Designing a Minibinder for a Bacterial Tetratricopeptide Repeat Protein

The target is a bacterial tetratricopeptide repeat protein.

Target sequence: MRYNGFMKRLLILLGLLISTAAFSQQFGAQPSPAEMAKATAELKKFERDYKTAKAAYTKAPKNPKARDKFEEAATKYGHASMESPALPAKVKYRQALRIYREVLKINPNNPVAKKESDMMIAIYKQMGRPIPK

Starting binder sequence: SLREEILRILRNPKLNPPEKIRLLLSEYRRIKAAMAAAAADSEDEDEAEEEEEELFVEVFEAIFEVLQQ

The predicted pose of the binder on its target:
Amino acid sequence: MRYNGFMKRLLILLGLLISTAAFSQQFGAQPSPAEMAKATAELKKFERDYKTAKAAYTKAPKNPKARDKFEEAATKYGHASMESPALPAKVKYRQALRIYREVLKINPNNPVAKKESDMMIAIYKQMGRPIPK
Amino acid sequence: SLREEILRILRNPKLNPPEKIRLLLSEYRRIKAAMAAAAADSEDEDEAEEEEEELFVEVFEAIFEVLQQ
């Protein structure tokens, strides 16, 4: 017996699996356990650097070294969040946008944060989805 | 078959980036509409929402890859 809607949805989902490169990994073959462990460790390092720099900036917001370190660490973490296979796809773009908004508050002209957040926002709009807060 | 269509679009050397994006959006809207029609047979709203989210993410990633080319 075939379930019309359920079976069609399963076939659609089964058709969604493909990738080839670091960013393209979302489209294809799943990372090996070793590749996933490496990606997890790298993402955790970016997260730690971001949290450390954010705490230092929050404690001394007028210190230009603290501000610059926070901008740099947040930009790297936002980019890593967007590209890492260690984050679920449902989370990664929302997290990257949140972090990039923090960067743009400090430096509205940060080239990575500006370009990548604009691209993600444009895609959300074109696909008719609410832009994550 | 969605994956086959995405790959056909992404790999087509005769399509420029705006054309690829238009086709990817067309496929997204078509499949989303088909999923909405099929959801009338579903007993689990969370499962239907999860399937639509997976469709959204797959097409989102394809469009973002086009923009990076």

All structures and outcomes here are computed predictions, untested by experiment.

The first round makes the mutation E58F in the binder's third helix, and the binder is predicted to hold the target just as tightly. The glutamate only grazes target F27, whereas the ring rests against it. The binder shifts and its L10 also reaches F27, but these contacts bring no clear benefit, and the starting design stays.

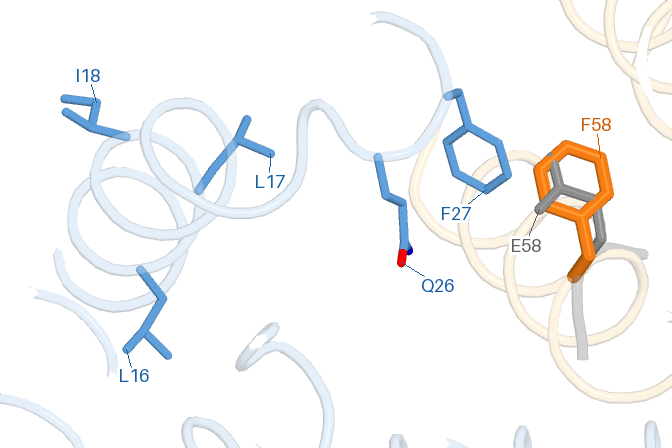
E58F near target Q26 and F27, with the old side chain gray, the new one orange and target residues blue. The close-ups each come from a single predicted structure, whose polar contacts are dashed; the description keeps to bonds found in a majority of the models.

The next round pairs E53Y with F64D, and the variant is predicted to bind far less strongly. Y53 hydrogen-bonds to the backbone of target K90 but gives up the glutamate's salt bridge with target R129. F64 lies against target F23, M82, M119, M120 and I123, while the short, charged aspartate hardly reaches the target. Either loss could be responsible, and both mutations are dropped.

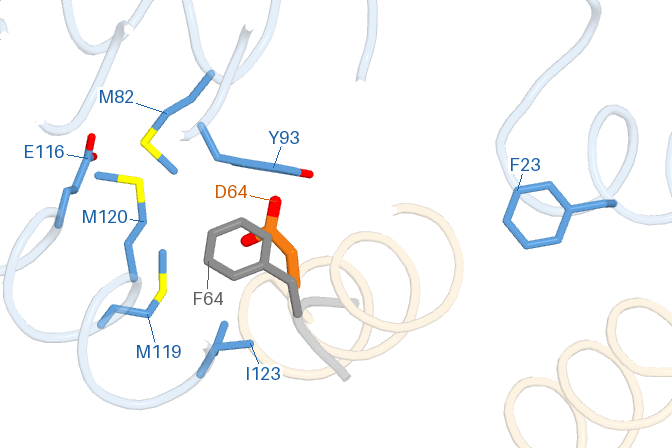
F64D with target M82, Y93, M119, M120 and I123.

If R3M is engineered into the first helix, the target is expected to find the binder an unchanged partner. The arginine has no lasting contact, and the methionine meets target Q26 as the binder moves. That contact seems to add little, so R3 stays.

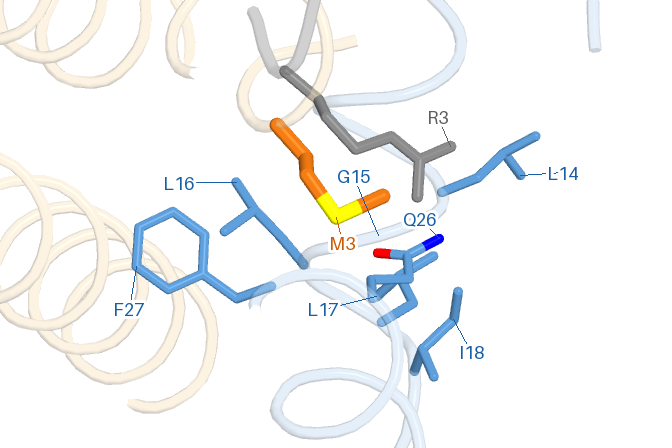
R3M near target Q26 and F27.

With F56K in the third helix, the binder is predicted to bind far less tightly, and the mutation is rejected. F56 sits against target Y124, M127 and R129. The lysine variant cannot be placed on the target with confidence, so its contacts are unknown. Trading a greasy ring for a positive charge beside an arginine is a plausible cause.

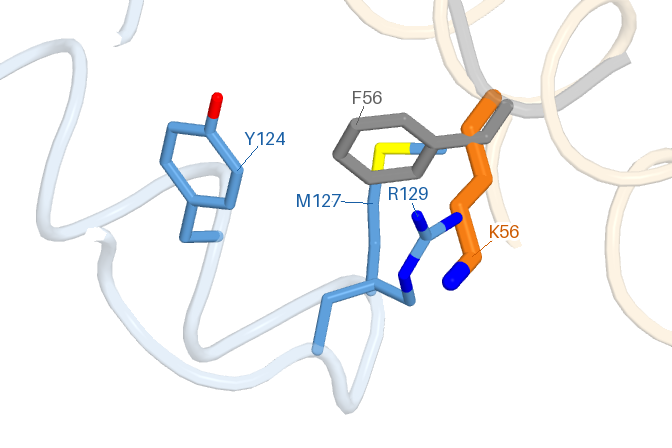
F56K laid onto the earlier design's pose, with target Y124, M127 and R129.

The E51Q variant is predicted to bind more strongly and becomes the best design so far. The glutamate, also in the third helix, has no stable contact, while the neutral glutamine meets target F23. The binder resettles: its F56 and V57 reach target Y93, its F64 reaches target E116, and its E61 stops resting against Y93. The gain may owe as much to this new seating as to the glutamine itself.

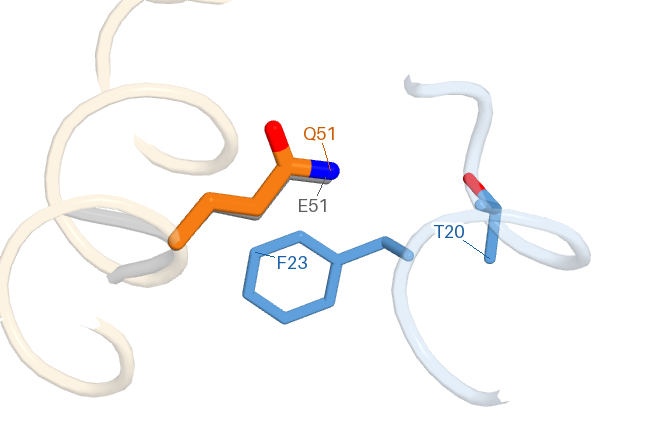
E51Q near target T20 and F23, with the old binder laid onto the new pose.

Introducing F60Y into the same helix gives the target a looser partner in the prediction, so F60 stays. The phenylalanine nestles among target Y93, M120, I123, Y124 and M127. Tyrosine keeps the aromatic neighbors and I123 but loses both methionines, and binder F64 also leaves M120. The added hydroxyl probably fits this largely nonpolar pocket poorly.

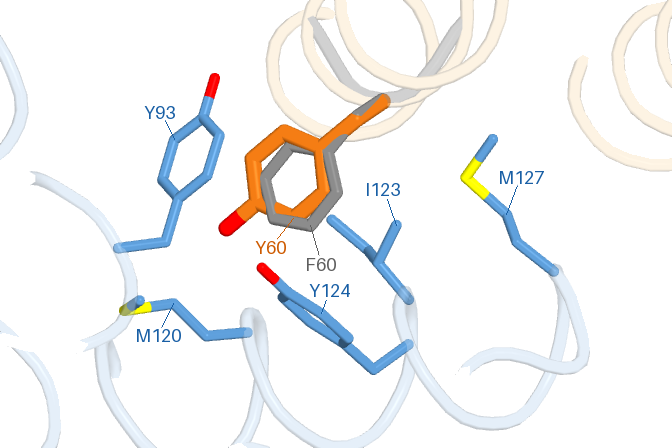
F60Y with target Y93, M120, I123, Y124 and M127, the old binder laid onto the new pose.

With F60L, the binder is predicted to bind far less tightly, and this too is discarded. Leucine retains target Y93, Y124 and M127 but misses M120 and I123. New contacts between the first helix and target F27 do not compensate. Together, the two variants suggest that the pocket needs phenylalanine's size and shape as well as its nonpolar character.

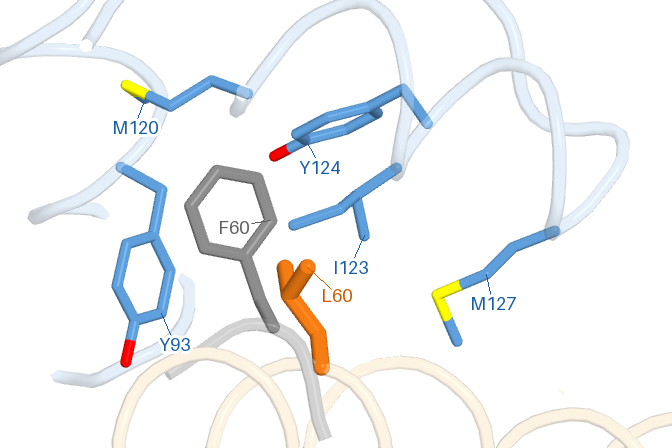
F60L with target Y93, M120, I123, Y124 and M127.

The S1L variant is predicted to bind less strongly than the best design so far and is set aside. At the binder's N-terminus, serine brushes target Q25 and Q26, while leucine finds no lasting partner. The binder moves and its F56 leaves target Y93, but other contacts form, so the cause is unclear.

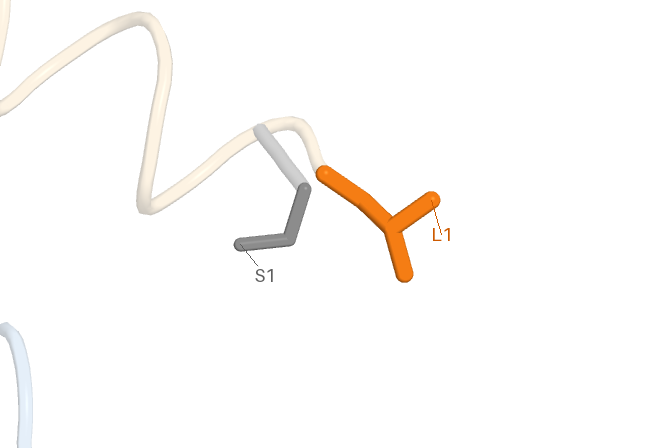
S1L with the old binder laid onto the new pose and no target residue close enough to draw.

If A37F is built into the second helix, the target is expected to find the binder a looser partner, so A37 stays. Alanine just grazes target I12, and the larger ring makes no consistent contact. The effect may be indirect, as the binder shifts and its F56 and F64 part from target Y93 and E116, respectively.

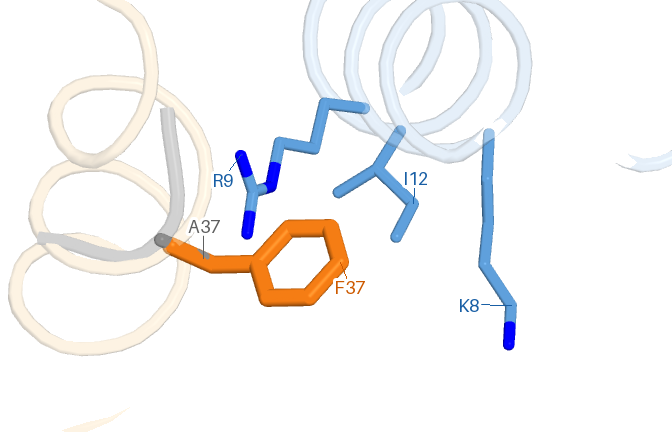
A37F near target K8, R9 and I12, with the old binder laid onto the new pose.

With L2I in the first helix, predicted binding is just as tight, and L2 is retained. Both side chains lie against target Q26 and F27. A hydrogen bond between the binder's backbone and that of Q26 disappears, at no evident cost.

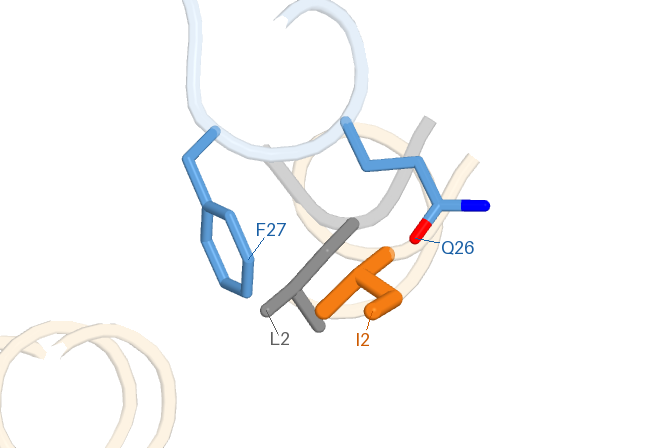
L2I with target Q26 and F27.

A variant combining V57W and L67Y, both in the third helix, is predicted to bind more strongly, and both mutations are carried forward. V57 touches target A89, K92 and Y93, while the broad tryptophan ring exchanges K92 for K90 and Y124. Y67 keeps the leucine's contacts with target M119 and I123 and adds a hydrogen bond to target Q126. Binder E61 and F64 also gain contacts with Y93. Wider aromatic coverage may help, but neither mutation can be credited alone.

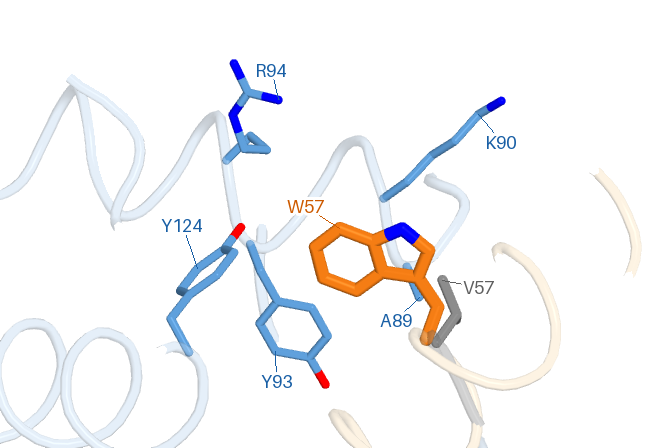
V57W with target A89, K90, Y93, R94 and Y124, the old binder laid onto the new pose.

R11K, in the first helix, leaves the target with an essentially unchanged partner in the prediction and is not kept. Arginine leans on target F23, whereas lysine has no stable contact, and binder L10 picks up target F27. The arginine's contact seems dispensable.

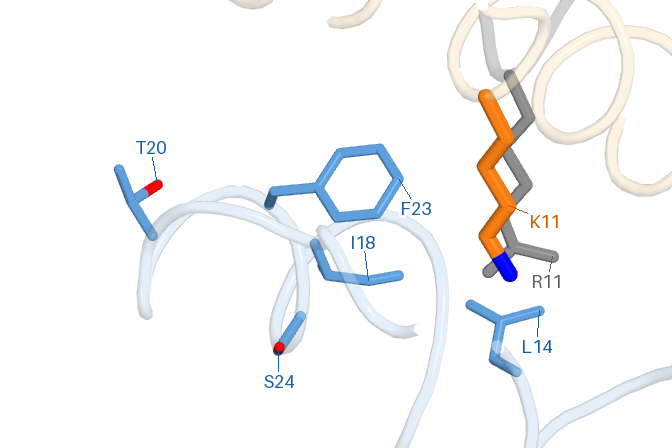
R11K near target T20, F23 and S24.

With R3E, the binder is expected to bind just as tightly, so R3 again stays. In the current pose, the arginine rests on target F27 and hydrogen-bonds to its backbone, while glutamate scarcely reaches it. Since neither methionine nor a reversed charge matters much here, the position looks tolerant.

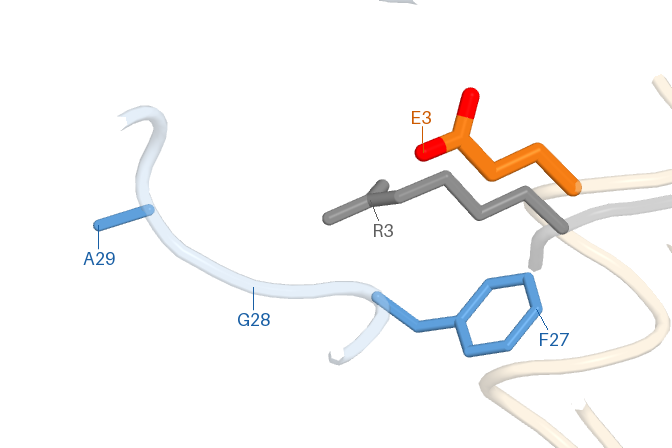
R3E with target F27, G28 and A29.

The variant carrying R29I in the second helix and E52L in the third is predicted to bind about as strongly as the best design so far, and neither mutation is adopted. R29 only skims target Q126, and isoleucine loses that touch. Position 52 stays at the fringe of target R129 with either residue. The nonpolar replacements apparently find little to cover.

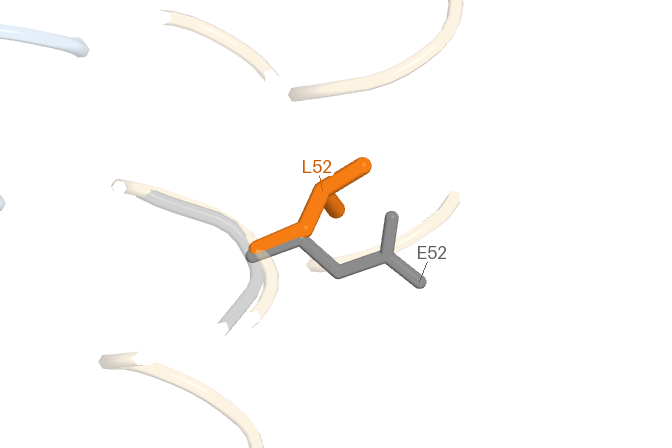
E52L with the old binder laid onto the new pose and no target residue close enough to draw.

If Q68R is placed near the binder's C-terminus, the target is expected to find it an unchanged partner. Glutamine lies against target M119, while arginine instead forms a salt bridge with target E83. One interaction may simply offset the other, and Q68 stays.

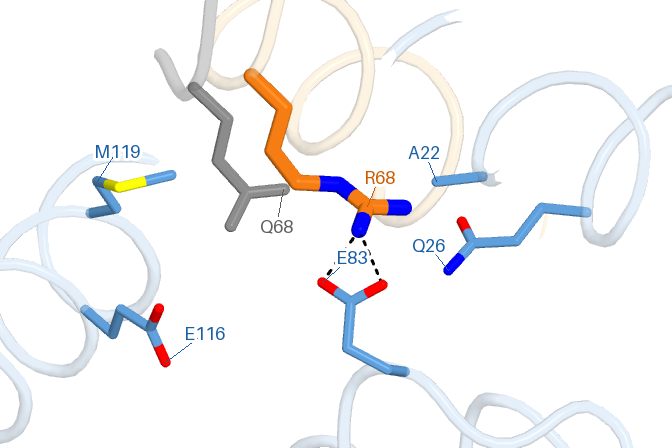
Q68R with target E83, E116 and M119.

With A62S in the third helix, predicted binding is just as tight, and A62 remains. Both small side chains sit against target F27, and the hydroxyl adds no hydrogen bond to the target.

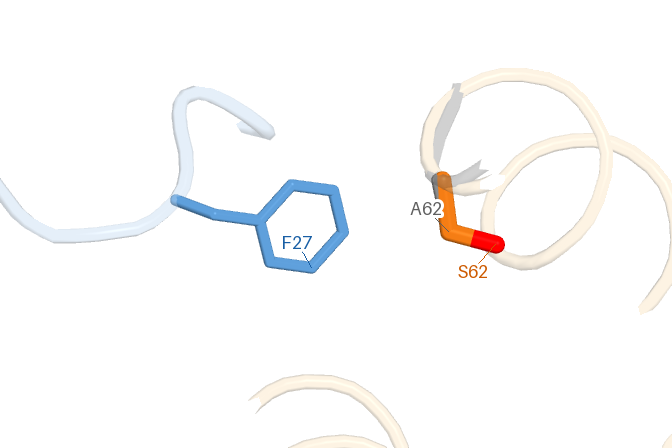
A62S with target F27, the old binder laid onto the new pose.

The F64H variant is predicted to bind more strongly and becomes the best design so far. Histidine keeps the phenylalanine's contacts with target M82, Y93 and M119, gives up M120 and I123, and hydrogen-bonds to target E83 and Y93. Binder E61 loses its own hydrogen bond to Y93, while binder R3 gains one to the backbone of target G28. A polar ring seems to suit this partly polar site, combining surface contact with a reach that the earlier aspartate lacks.

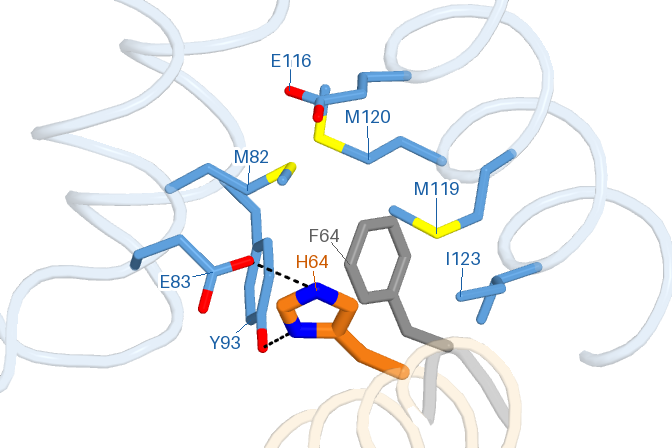
F64H with target M82, E83, Y93, M119, M120 and I123.

The best design overall carries E51Q, V57W, F64H and L67Y. It has a confidently modelled interface and is predicted to bind far more strongly than the starting design.

Final binder sequence: SLREEILRILRNPKLNPPEKIRLLLSEYRRIKAAMAAAAADSEDEDEAEEQEEELFWEVFEAIHEVYQQ

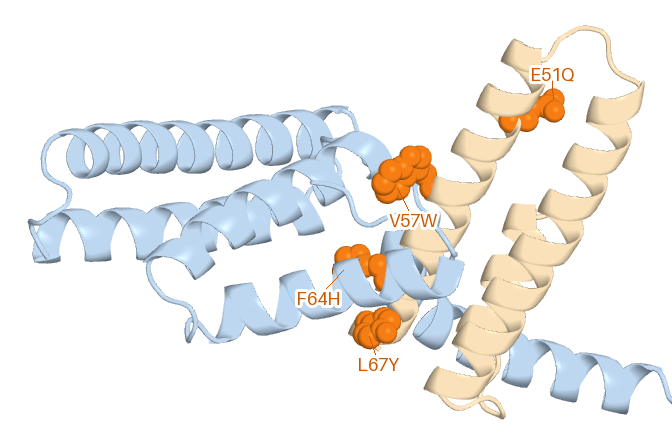
The final complex, with the target pale blue, the binder pale orange and the side chains that differ from the start as orange spheres.

The predictions favor a binder whose third helix lays aromatic side chains against target Y93 and the stretch from M119 to R129. Phenylalanine is the best residue tried at binder position 60, within the nonpolar pocket, and at 56, against target Y124, M127 and R129. Position 64 does best with histidine, a ring that can hydrogen-bond to target E83 and Y93. W57 and Y67 are favored as a pair, and neutral Q51 is preferred to glutamate, although its contact with target F23 and the hydrogen bond from Y67 are absent from the final model.

Around this core, binder L25, Y28, V59 and I63 cover target M127, binder I6, L7 and L10 meet target F27, and binder E53 and E61 form salt bridges with target R129 and K92. These roles rest on modelled contacts, since none of these residues is mutated alone. The predictions argue against lysine at 56, tyrosine or leucine at 60, the combination of Y53 and D64, and the bulky nonpolar residues tried at 1 and 37. The substitutions tried at 2, 3, 11, 29, 52, 58, 62 and 68 make little predicted difference, even when they add a contact.